Designing an antibody against a BspA family surface protein

A loop tyrosine, surrounded by antibody side chains, marks this site on a BspA family leucine-rich repeat surface protein from an uncultured Brachyspira species. Every judgment of binding here rests on computed structures and outcomes, not on experiments.

The target sequence: WDTSNVKNMIDMFEGAESFNQDISNWNVSNVTNMEKMFVGAKSFNQPLDKWDTSKVENMRWMFERAESFNQDLNSWNTNNLQYTSCMFRYSPMQDNLPSWYRKD

The starting antibody Fv: VH: QVQLQQPGTDLVKPGASVKLSCKASGYTSTYVYIHWVKQRPGQGLEWIGNIVLQSGKANQNEKFKNKATLTVDKSSSTAYMHLSSLTSEDSAVYYCAILLLFYLYWGQGTTLTVSS VL: DIVMTQSQKFMSTSVGDRVSVTCKASQNIDKYLAWYQQKPGQSPKALIYSASTRASGVPDRFTGSGSGTDFTLTISDVQSEDLTEYFCEQDFSDVPTFGGGTKLEIK

Predicted structure:
Amino acid sequence: WDTSNVKNMIDMFEGAESFNQDISNWNVSNVTNMEKMFVGAKSFNQPLDKWDTSKVENMRWMFERAESFNQDLNSWNTNNLQYTSCMFRYSPMQDNLPSWYRKD
Amino acid sequence: QVQLQQPGTDLVKPGASVKLSCKASGYTSTYVYIHWVKQRPGQGLEWIGNIVLQSGKANQNEKFKNKATLTVDKSSSTAYMHLSSLTSEDSAVYYCAILLLFYLYWGQGTTLTVSS
Amino acid sequence: DIVMTQSQKFMSTSVGDRVSVTCKASQNIDKYLAWYQQKPGQSPKALIYSASTRASGVPDRFTGSGSGTDFTLTISDVQSEDLTEYFCEQDFSDVPTFGGGTKLEIK
């Protein structure tokens, strides 16, 4: 799928309990909103470190209840990021928080 | 399948401490949250906090910060809640509950009675 | 903390009726609301999560609706075993909170 023109990925994989496809090559450079993108994506654990997140403003609940997700996100460009509340709640990422992450 | 074992009752004196247990089995996740909830007779439910069985990382309601301490014994899959400086206000049913993705599965609860 | 209000503590109904239990949140909680049933002497059991999704094994007569601040649990064709207590829970914030409960009683 060509994602190069996608601006909004709100709840795209919400509740997708078996989803674990390699999407590391997606072009997300125009995305501004990733709110809830992987909420309840119970099995998802693919590397996302190469995603260009520079335009993303909202990642609220992005990995909420993503019970398998444990990846290094320190490389993400968060210059435009404004909303991160509950981003990693109920996720193994709570034990591996990115350096740019701010607690509410 | 999932099972949470809690002792049915405990009787303690005011001023004492008690350690309530919750033994979990049958879960499939390697990252499991155990929640603790207080229910007094005729009153609502109050969330005390939660703890990850695998890491012992706890999140706690500020209201209970000086009353309850949450710990785990990973080798026995058992969560513990330590209640201190007991008063009659601590007499309640205390539930443990396991998070099943979007909702809680509850243990049978421990009825704690604090009597002079 | 987010206050969850169930304005009716008791509701009278009859077997075969349709009844609605309401829950109001003090702020927008999106769809992060669950409904639980608690029979006397028993632990709570989940009925509805995410405002409208039935938990596994829950009869079709239980339906949930609403979003934002106003939520409803509807029981169609009430059975005698449904005459018990229901409470809502929000899991929107870091501190989950519960409604005060609504007991369904026989008329």
């Amino acid at each position: 799928w060509d994602t190069s023109n996608v601006k909004n990925m709100i709840d795209m994989f919400e509740g997708a309990e078996s989803f674990n496809q390699d999407i590391s090559n997606w072009n997300v450079s125009n995305v501004t909103n990733m709110e809830k993108m992987f909420v309840g994506a119970k099995s998802f654990n693919q590397p996302l470190d190469k995603w260009d997140t520079s335009k993303v403003e909202n990642m609220r609940w992005m990995f909420e209840r993503a019970e398998s997700f444990n990846q290094d996100l320190n490389s993400w460009n968060t210059n435009n990021l404004q909303y991160t509340s509950c981003m990693f709640r109920y996720s193994p990422m709570q034990d591996n928080l990115p350096s740019w992450y701010r607690k509410d | 399948q999932v099972q949470l074992q809690q002792p049915g009752t405990d009787l303690v004196k005011p001023g004492a401490s008690v350690k309530l247990s919750c033994k979990a089995s049958g879960y499939t996740s390697t990252y499991v949250y155990i929640h603790w909830v207080k229910q007094r007779p005729g009153q609502g439910l109050e969330w005390i906090g939660n703890i990850v069985l695998q890491s012992g990382k706890a999140n706690q309601n500020e209201k209970f910060k000086n009353k309850a301490t949450l710990t785990v014994d990973k080798s026995s899959s058992t969560a513990y809640m330590h209640l201190s400086s007991l008063t009659s206000e601590d007499s309640a049913v205390y539930y443990c509950a396991i998070l099943l993705l979007f909702y809680l599965y509850w243990g049978q609860g421990t009825t704690l009675t604090v009597s002079s | 903390d987010i206050v969850m209000t169930q304005s009716q503590k008791f509701m009278s109904t009859s077997v075969g009726d349709r009844v609605s239990v309401t829950c109001k949140a003090s702020q927008n909680i999106d769809k992060y609301l669950a409904w639980y049933q608690q029979k006397p002497g028993q632990s709570p059991k989940a009925l509805i999560y995410s405002a409208s999704t039935r938990a596994s094994g829950v009869p079709d007569r239980f339906t949930g609706s609403g979003s934002g601040t106003d939520f409803t649990l509807t029981i169609s064709d009430v059975q005698s075993e449904d005459l018990t207590e229901y409470f809502c829970e929000q899991d929107f914030s870091d501190v989950p909170t519960f409604g005060g409960g609504t007991k369904l009683e026989i008329k």

Binder residues carry H: or L: for the heavy or light chain, target residues have no prefix, and numbering runs sequentially along each chain. Initially, H:Tyr33, H:His35 and H:Leu99 rest against that tyrosine, Tyr90, while L:Asp91 pairs with Arg65 and Arg89. Each design is made from, and compared with, the best so far, called the reference.

True or false: with H:K57R + H:L101G, the antibody binds less well than at the start? False; it is predicted to bind far better. In CDR-H2, arginine keeps the hydrogen bond to the Gln94 backbone and adds a salt bridge to Asp95. In CDR-H3, glycine gives up leucine's packing against Glu17 and Glu67 but retains the backbone hydrogen bond to Arg65. Either the new charge pair or the removal of a greasy group from beside two acids could help. Both substitutions carry forward.

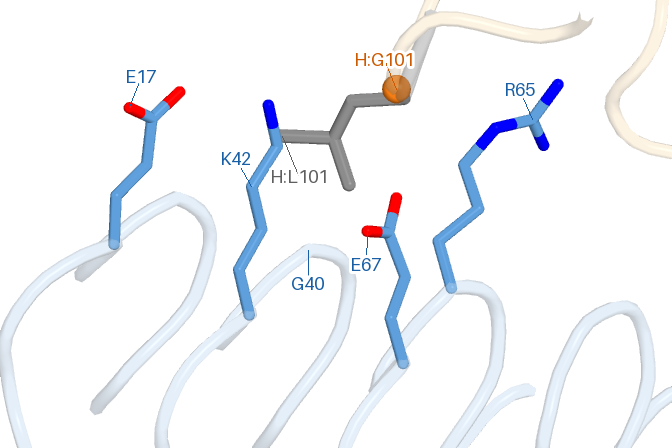
H:L101G near Glu17, Arg65 and Glu67, with the old side chain gray, the new residue orange and target residues blue. These views use one predicted model apiece and draw its polar contacts as dashes; the text goes by what most predictions agree on, which may be fewer bonds.

Can you tell whether L:D94W damages the interface? Yes, predicted binding suffers greatly. This CDR-L3 aspartate only grazes Cys86 and Arg89, whereas tryptophan lies against Arg89 and Gln94. Meanwhile, L:Tyr32 loses its Glu14 hydrogen bond and Val39 packing, suggesting that the bulk shifts the antibody's seating.

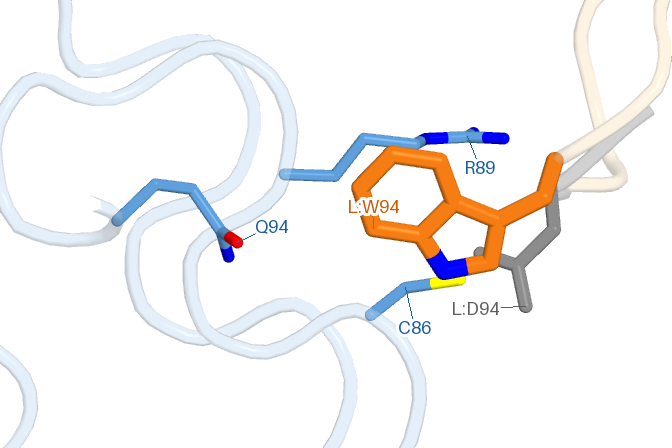
L:D94W beside Cys86, Arg89 and Gln94.

Is L:Y32H + L:D91T deleterious to binding? Yes, severely so in the prediction. The substitutions replace the CDR-L1 tyrosine that meets Glu14 and Val39 and the aspartate that bridges Arg65 and Arg89. No reliable bound arrangement emerges, and either loss could be responsible.

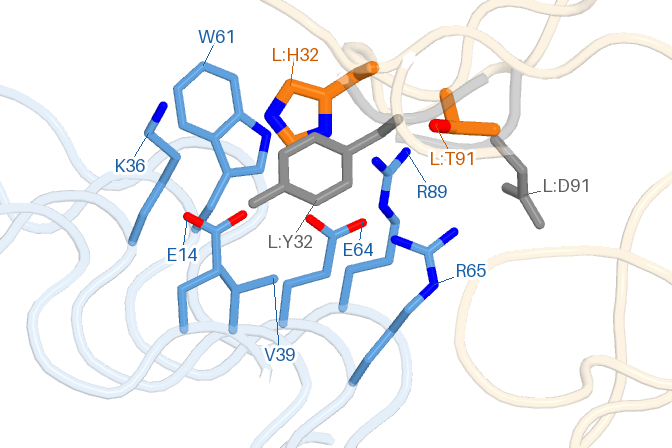
L:Y32H + L:D91T with Glu14, Val39, Arg65 and Arg89.

How would you rate L:F92E? Very harmful, by the prediction. The CDR-L3 phenylalanine nestles against Lys36, Val39, Trp61 and Glu64. Glutamate gains a salt bridge to Arg60 but retains only Trp61 among those partners. A charge pair apparently cannot replace the ring's broad packing.

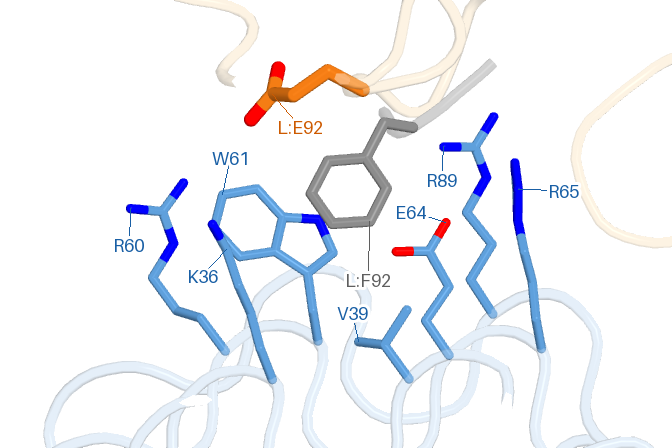
L:F92E among Lys36, Val39, Arg60, Trp61 and Glu64.

What happens to affinity with H:Y31L + H:Y33W? Predicted affinity falls sharply. In CDR-H1, leucine contacts Ser91 and Pro92 but cannot make tyrosine's hydrogen bond to Asp95. Tryptophan stays on Tyr90 and also reaches Gln94. The missing hydroxyl is a plausible cause, though this pair cannot establish it.

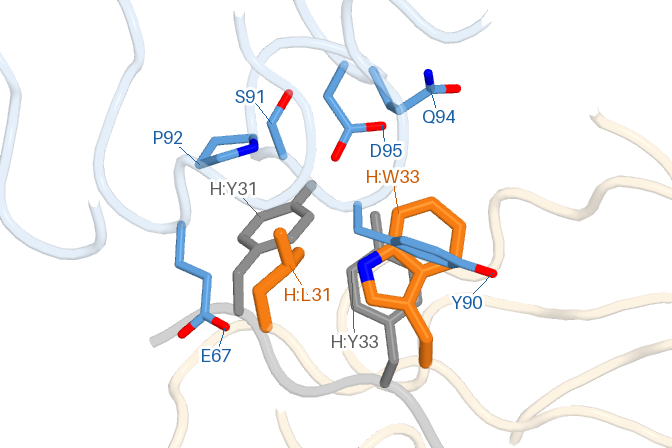
H:Y31L + H:Y33W with Tyr90, Pro92, Gln94 and Asp95.

Is it true that H:L99I + H:G101H would impair recognition? True, modelled recognition is badly impaired. In the reference, H:Leu99 touches Tyr90 and the H:Gly101 backbone bonds to Arg65. Branching near the backbone or adding a ring might distort CDR-H3, but the complex is too uncertain to show how.

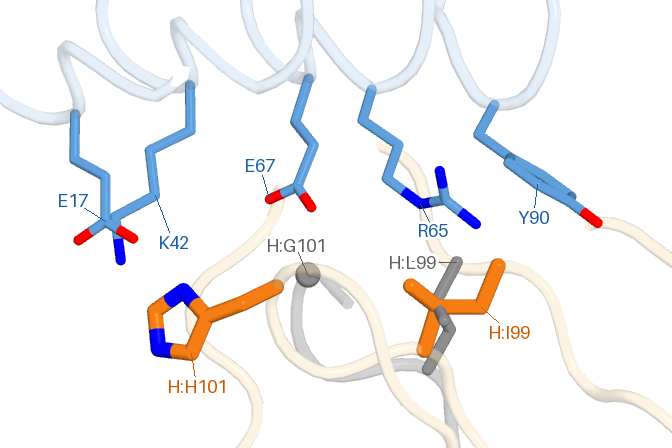
H:L99I + H:G101H near Arg65, Glu67 and Tyr90.

True or false: with H:Y33N + H:F102Y, binding falls short of the reference? True, it is expected to be much weaker. Asparagine still touches Tyr90, though without an aromatic face. The new CDR-H3 tyrosine keeps phenylalanine's contacts with Val39 and Arg65 but not Gly40, and H:Tyr31 loses its bond to Asp95. Either substitution may disturb the fit.

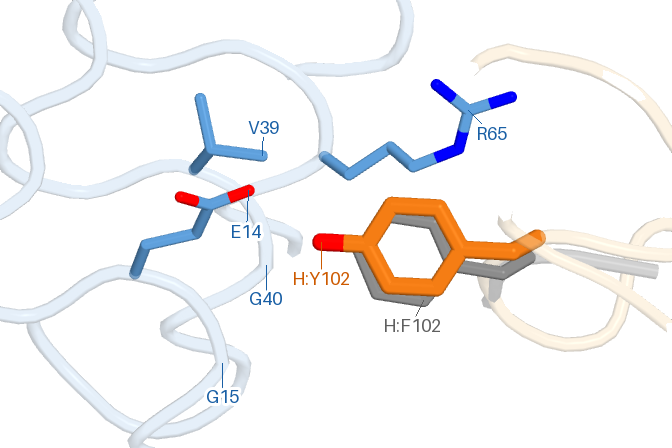
H:F102Y beside Val39, Gly40 and Arg65.

Would you say H:Y33A + L:D94Y damages the interface? Yes, computed binding suffers heavily. Alanine offers Tyr90 just a methyl group in place of a ring. The new tyrosine hydrogen-bonds to Gln94, unlike the aspartate, but Glu14 loses its polar links to L:Lys31 and L:Tyr32. Those losses may outweigh the gain.

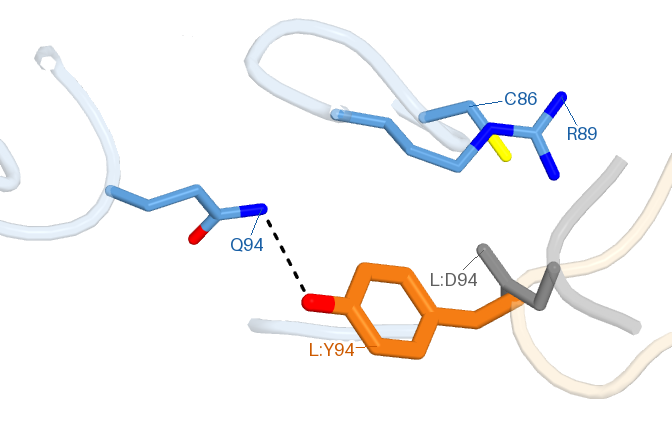
L:D94Y with Cys86, Arg89 and Gln94.

Is L:D91N deleterious? Yes, the predicted harm is large. Asparagine is about the size of aspartate and keeps a backbone hydrogen bond to Arg89, but the salt bridges to Arg65 and Arg89 vanish, as does the hydrogen bond to Tyr90. So close a replacement argues that the negative charge itself matters between these arginines.

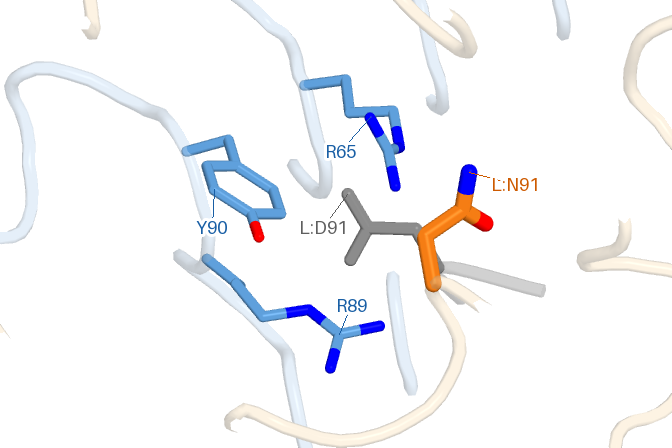
L:D91N with Arg65, Arg89 and Tyr90.

How does H:N50K + L:S93W rate as a modification? Strongly harmful to predicted binding. H:Asn50 sits at the edge of Tyr90, and L:Ser93 bonds to Arg89 through its backbone. Both replacements are larger and might crowd the site, but the antibody cannot be placed dependably enough to tell.

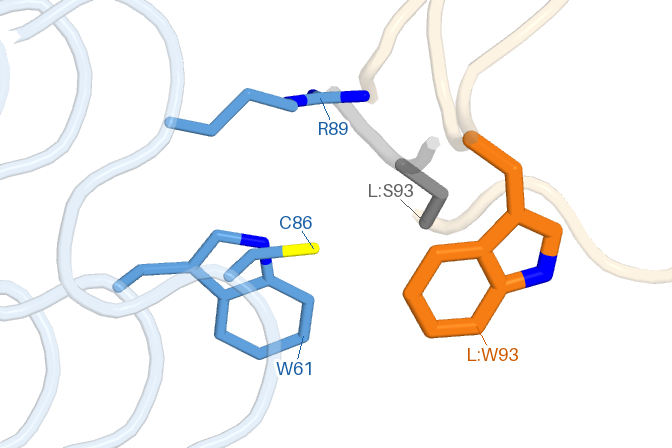
L:S93W near Trp61, Cys86 and Arg89.

How does affinity change with H:Y31K? Predicted affinity drops steeply. Tyrosine leans on Pro92 while hydrogen-bonding to Asp95. Lysine could in principle pair with that acid, yet no trustworthy complex results. Together with the leucine design, this suggests that the position needs a ring bearing a hydroxyl.

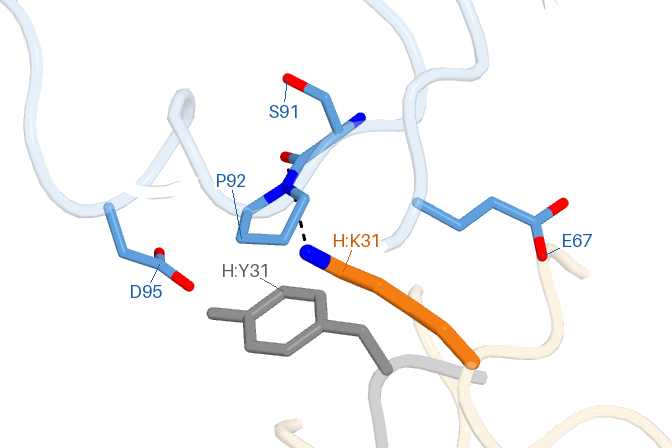
H:Y31K near Ser91, Pro92 and Asp95.

H:S55H + L:F92I would impair recognition: true? True, and by a wide margin in the prediction. H:Ser55 only brushes Asp95, whereas L:Phe92 covers the patch around Trp61. Isoleucine may be a poor stand-in for a flat ring, but the bound geometry is unresolved and histidine could also contribute.

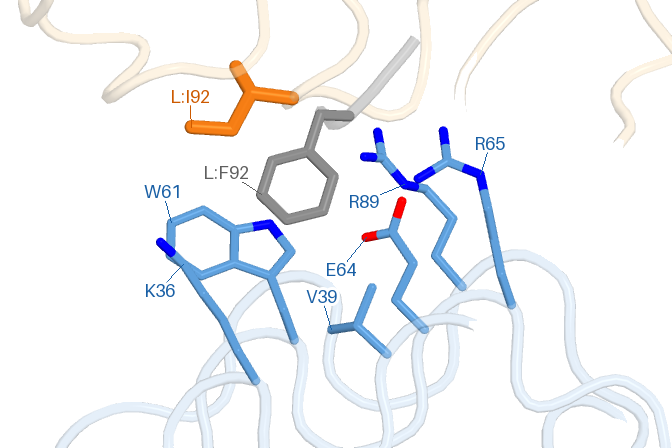
L:F92I among Lys36, Val39, Trp61 and Glu64.

True or false: with H:Y33W + L:S93D, the antibody no longer matches the reference? False; it is predicted to bind about as well. Tryptophan preserves packing on Tyr90, while aspartate gives up serine's backbone bond to Arg89 and makes only glancing contacts. Tryptophan thus seems tolerable, which points toward H:Y31L as the trouble in the earlier pair. The reference stays unchanged.

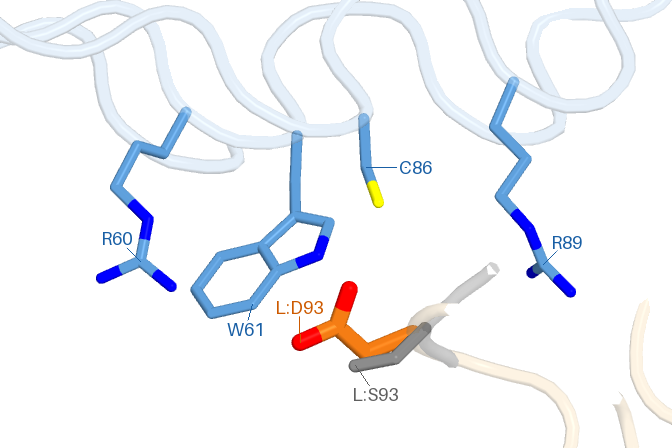
L:S93D with Arg60, Trp61, Cys86 and Arg89.

Can you judge whether L:F92Y + L:D94E damages the interface? Yes, expected binding is far poorer. Tyrosine hydrogen-bonds to Arg60 and stays on Trp61, but leaves Lys36, Val39 and Glu64. The longer acid settles against Cys86, and L:Asp91 loses its backbone bond to Arg65. Even conservative changes appear able to unsettle this loop.

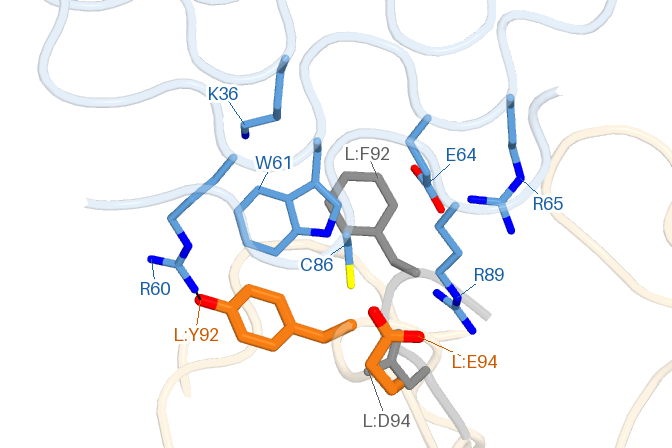
L:F92Y + L:D94E near Arg60, Trp61, Cys86 and Arg89.

Is L:A55L deleterious to binding? No, it is predicted to be advantageous, and it joins the reference. Neither alanine nor leucine at this CDR-L2 position makes lasting contact with the target. H:Tyr31 regains packing on Ser91, but that also occurs in poorer designs, so the contacts do not explain the improvement.

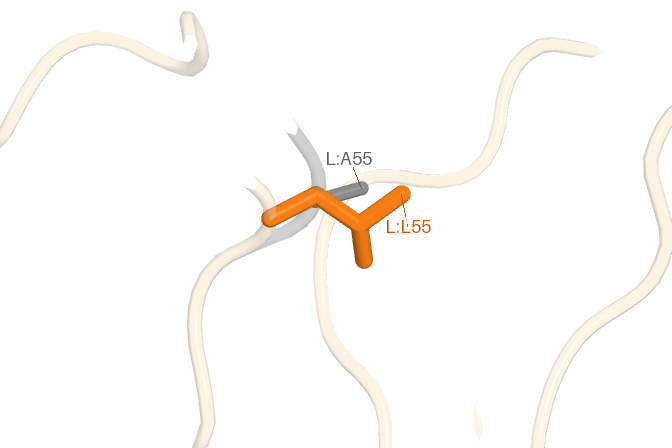
L:A55L, with no target residue close enough to draw.

What rating would you give H:H35F + H:F102E? Very harmful to modelled binding. The new phenylalanine meets Tyr90 as histidine does. Glutamate forms a salt bridge with Arg65 but abandons Val39 and Gly40, while L:Tyr32 loses its hold on Glu14 and Val39. Trading packing for charge may again be costly, although neither substitution is tested alone.

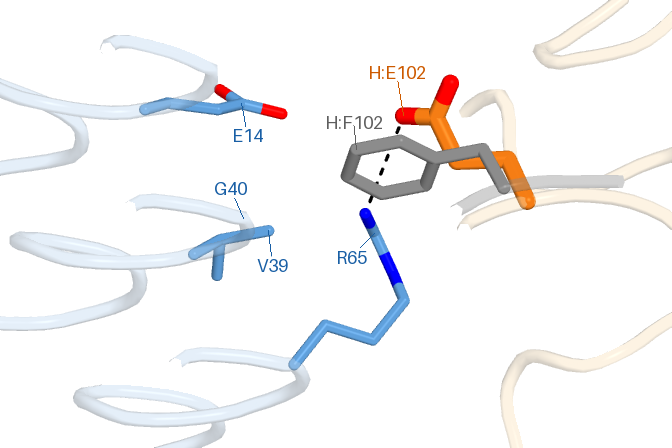
H:F102E with Glu14, Val39, Gly40 and Arg65.

The best design overall carries H:K57R + H:L101G + L:A55L. It has a confidently modelled interface and is predicted to bind far better than the start.

Its sequence: VH: QVQLQQPGTDLVKPGASVKLSCKASGYTSTYVYIHWVKQRPGQGLEWIGNIVLQSGRANQNEKFKNKATLTVDKSSSTAYMHLSSLTSEDSAVYYCAILLGFYLYWGQGTTLTVSS VL: DIVMTQSQKFMSTSVGDRVSVTCKASQNIDKYLAWYQQKPGQSPKALIYSASTRLSGVPDRFTGSGSGTDFTLTISDVQSEDLTEYFCEQDFSDVPTFGGGTKLEIK

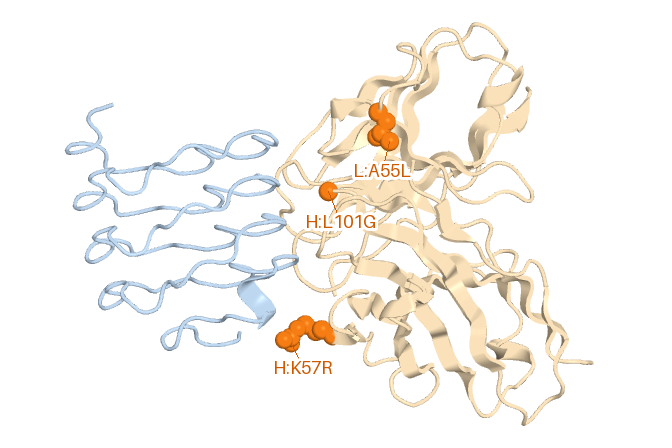
The whole final complex, with the target pale blue, the binder pale orange and side chains that differ from the start as orange spheres.

What, then, does this target want? The predictions favor a negative charge between Arg65 and Arg89, supplied by L:Asp91, a nonpolar ring beside Trp61, supplied by L:Phe92, and H:Tyr31 spanning Pro92 and Asp95. With less certainty, because the evidence comes from paired substitutions, they favor tyrosine or tryptophan at H:33 against Tyr90, H:Phe102 over Val39 and Gly40, and H:Arg57 reaching Asp95 together with a compact H:Gly101. Leucine is preferred to alanine at L:55, away from the interface. The predictions argue against neutralizing L:Asp91, adding bulk at L:94, or exchanging a well-seated aromatic ring for a charged side chain, even one that gains a salt bridge.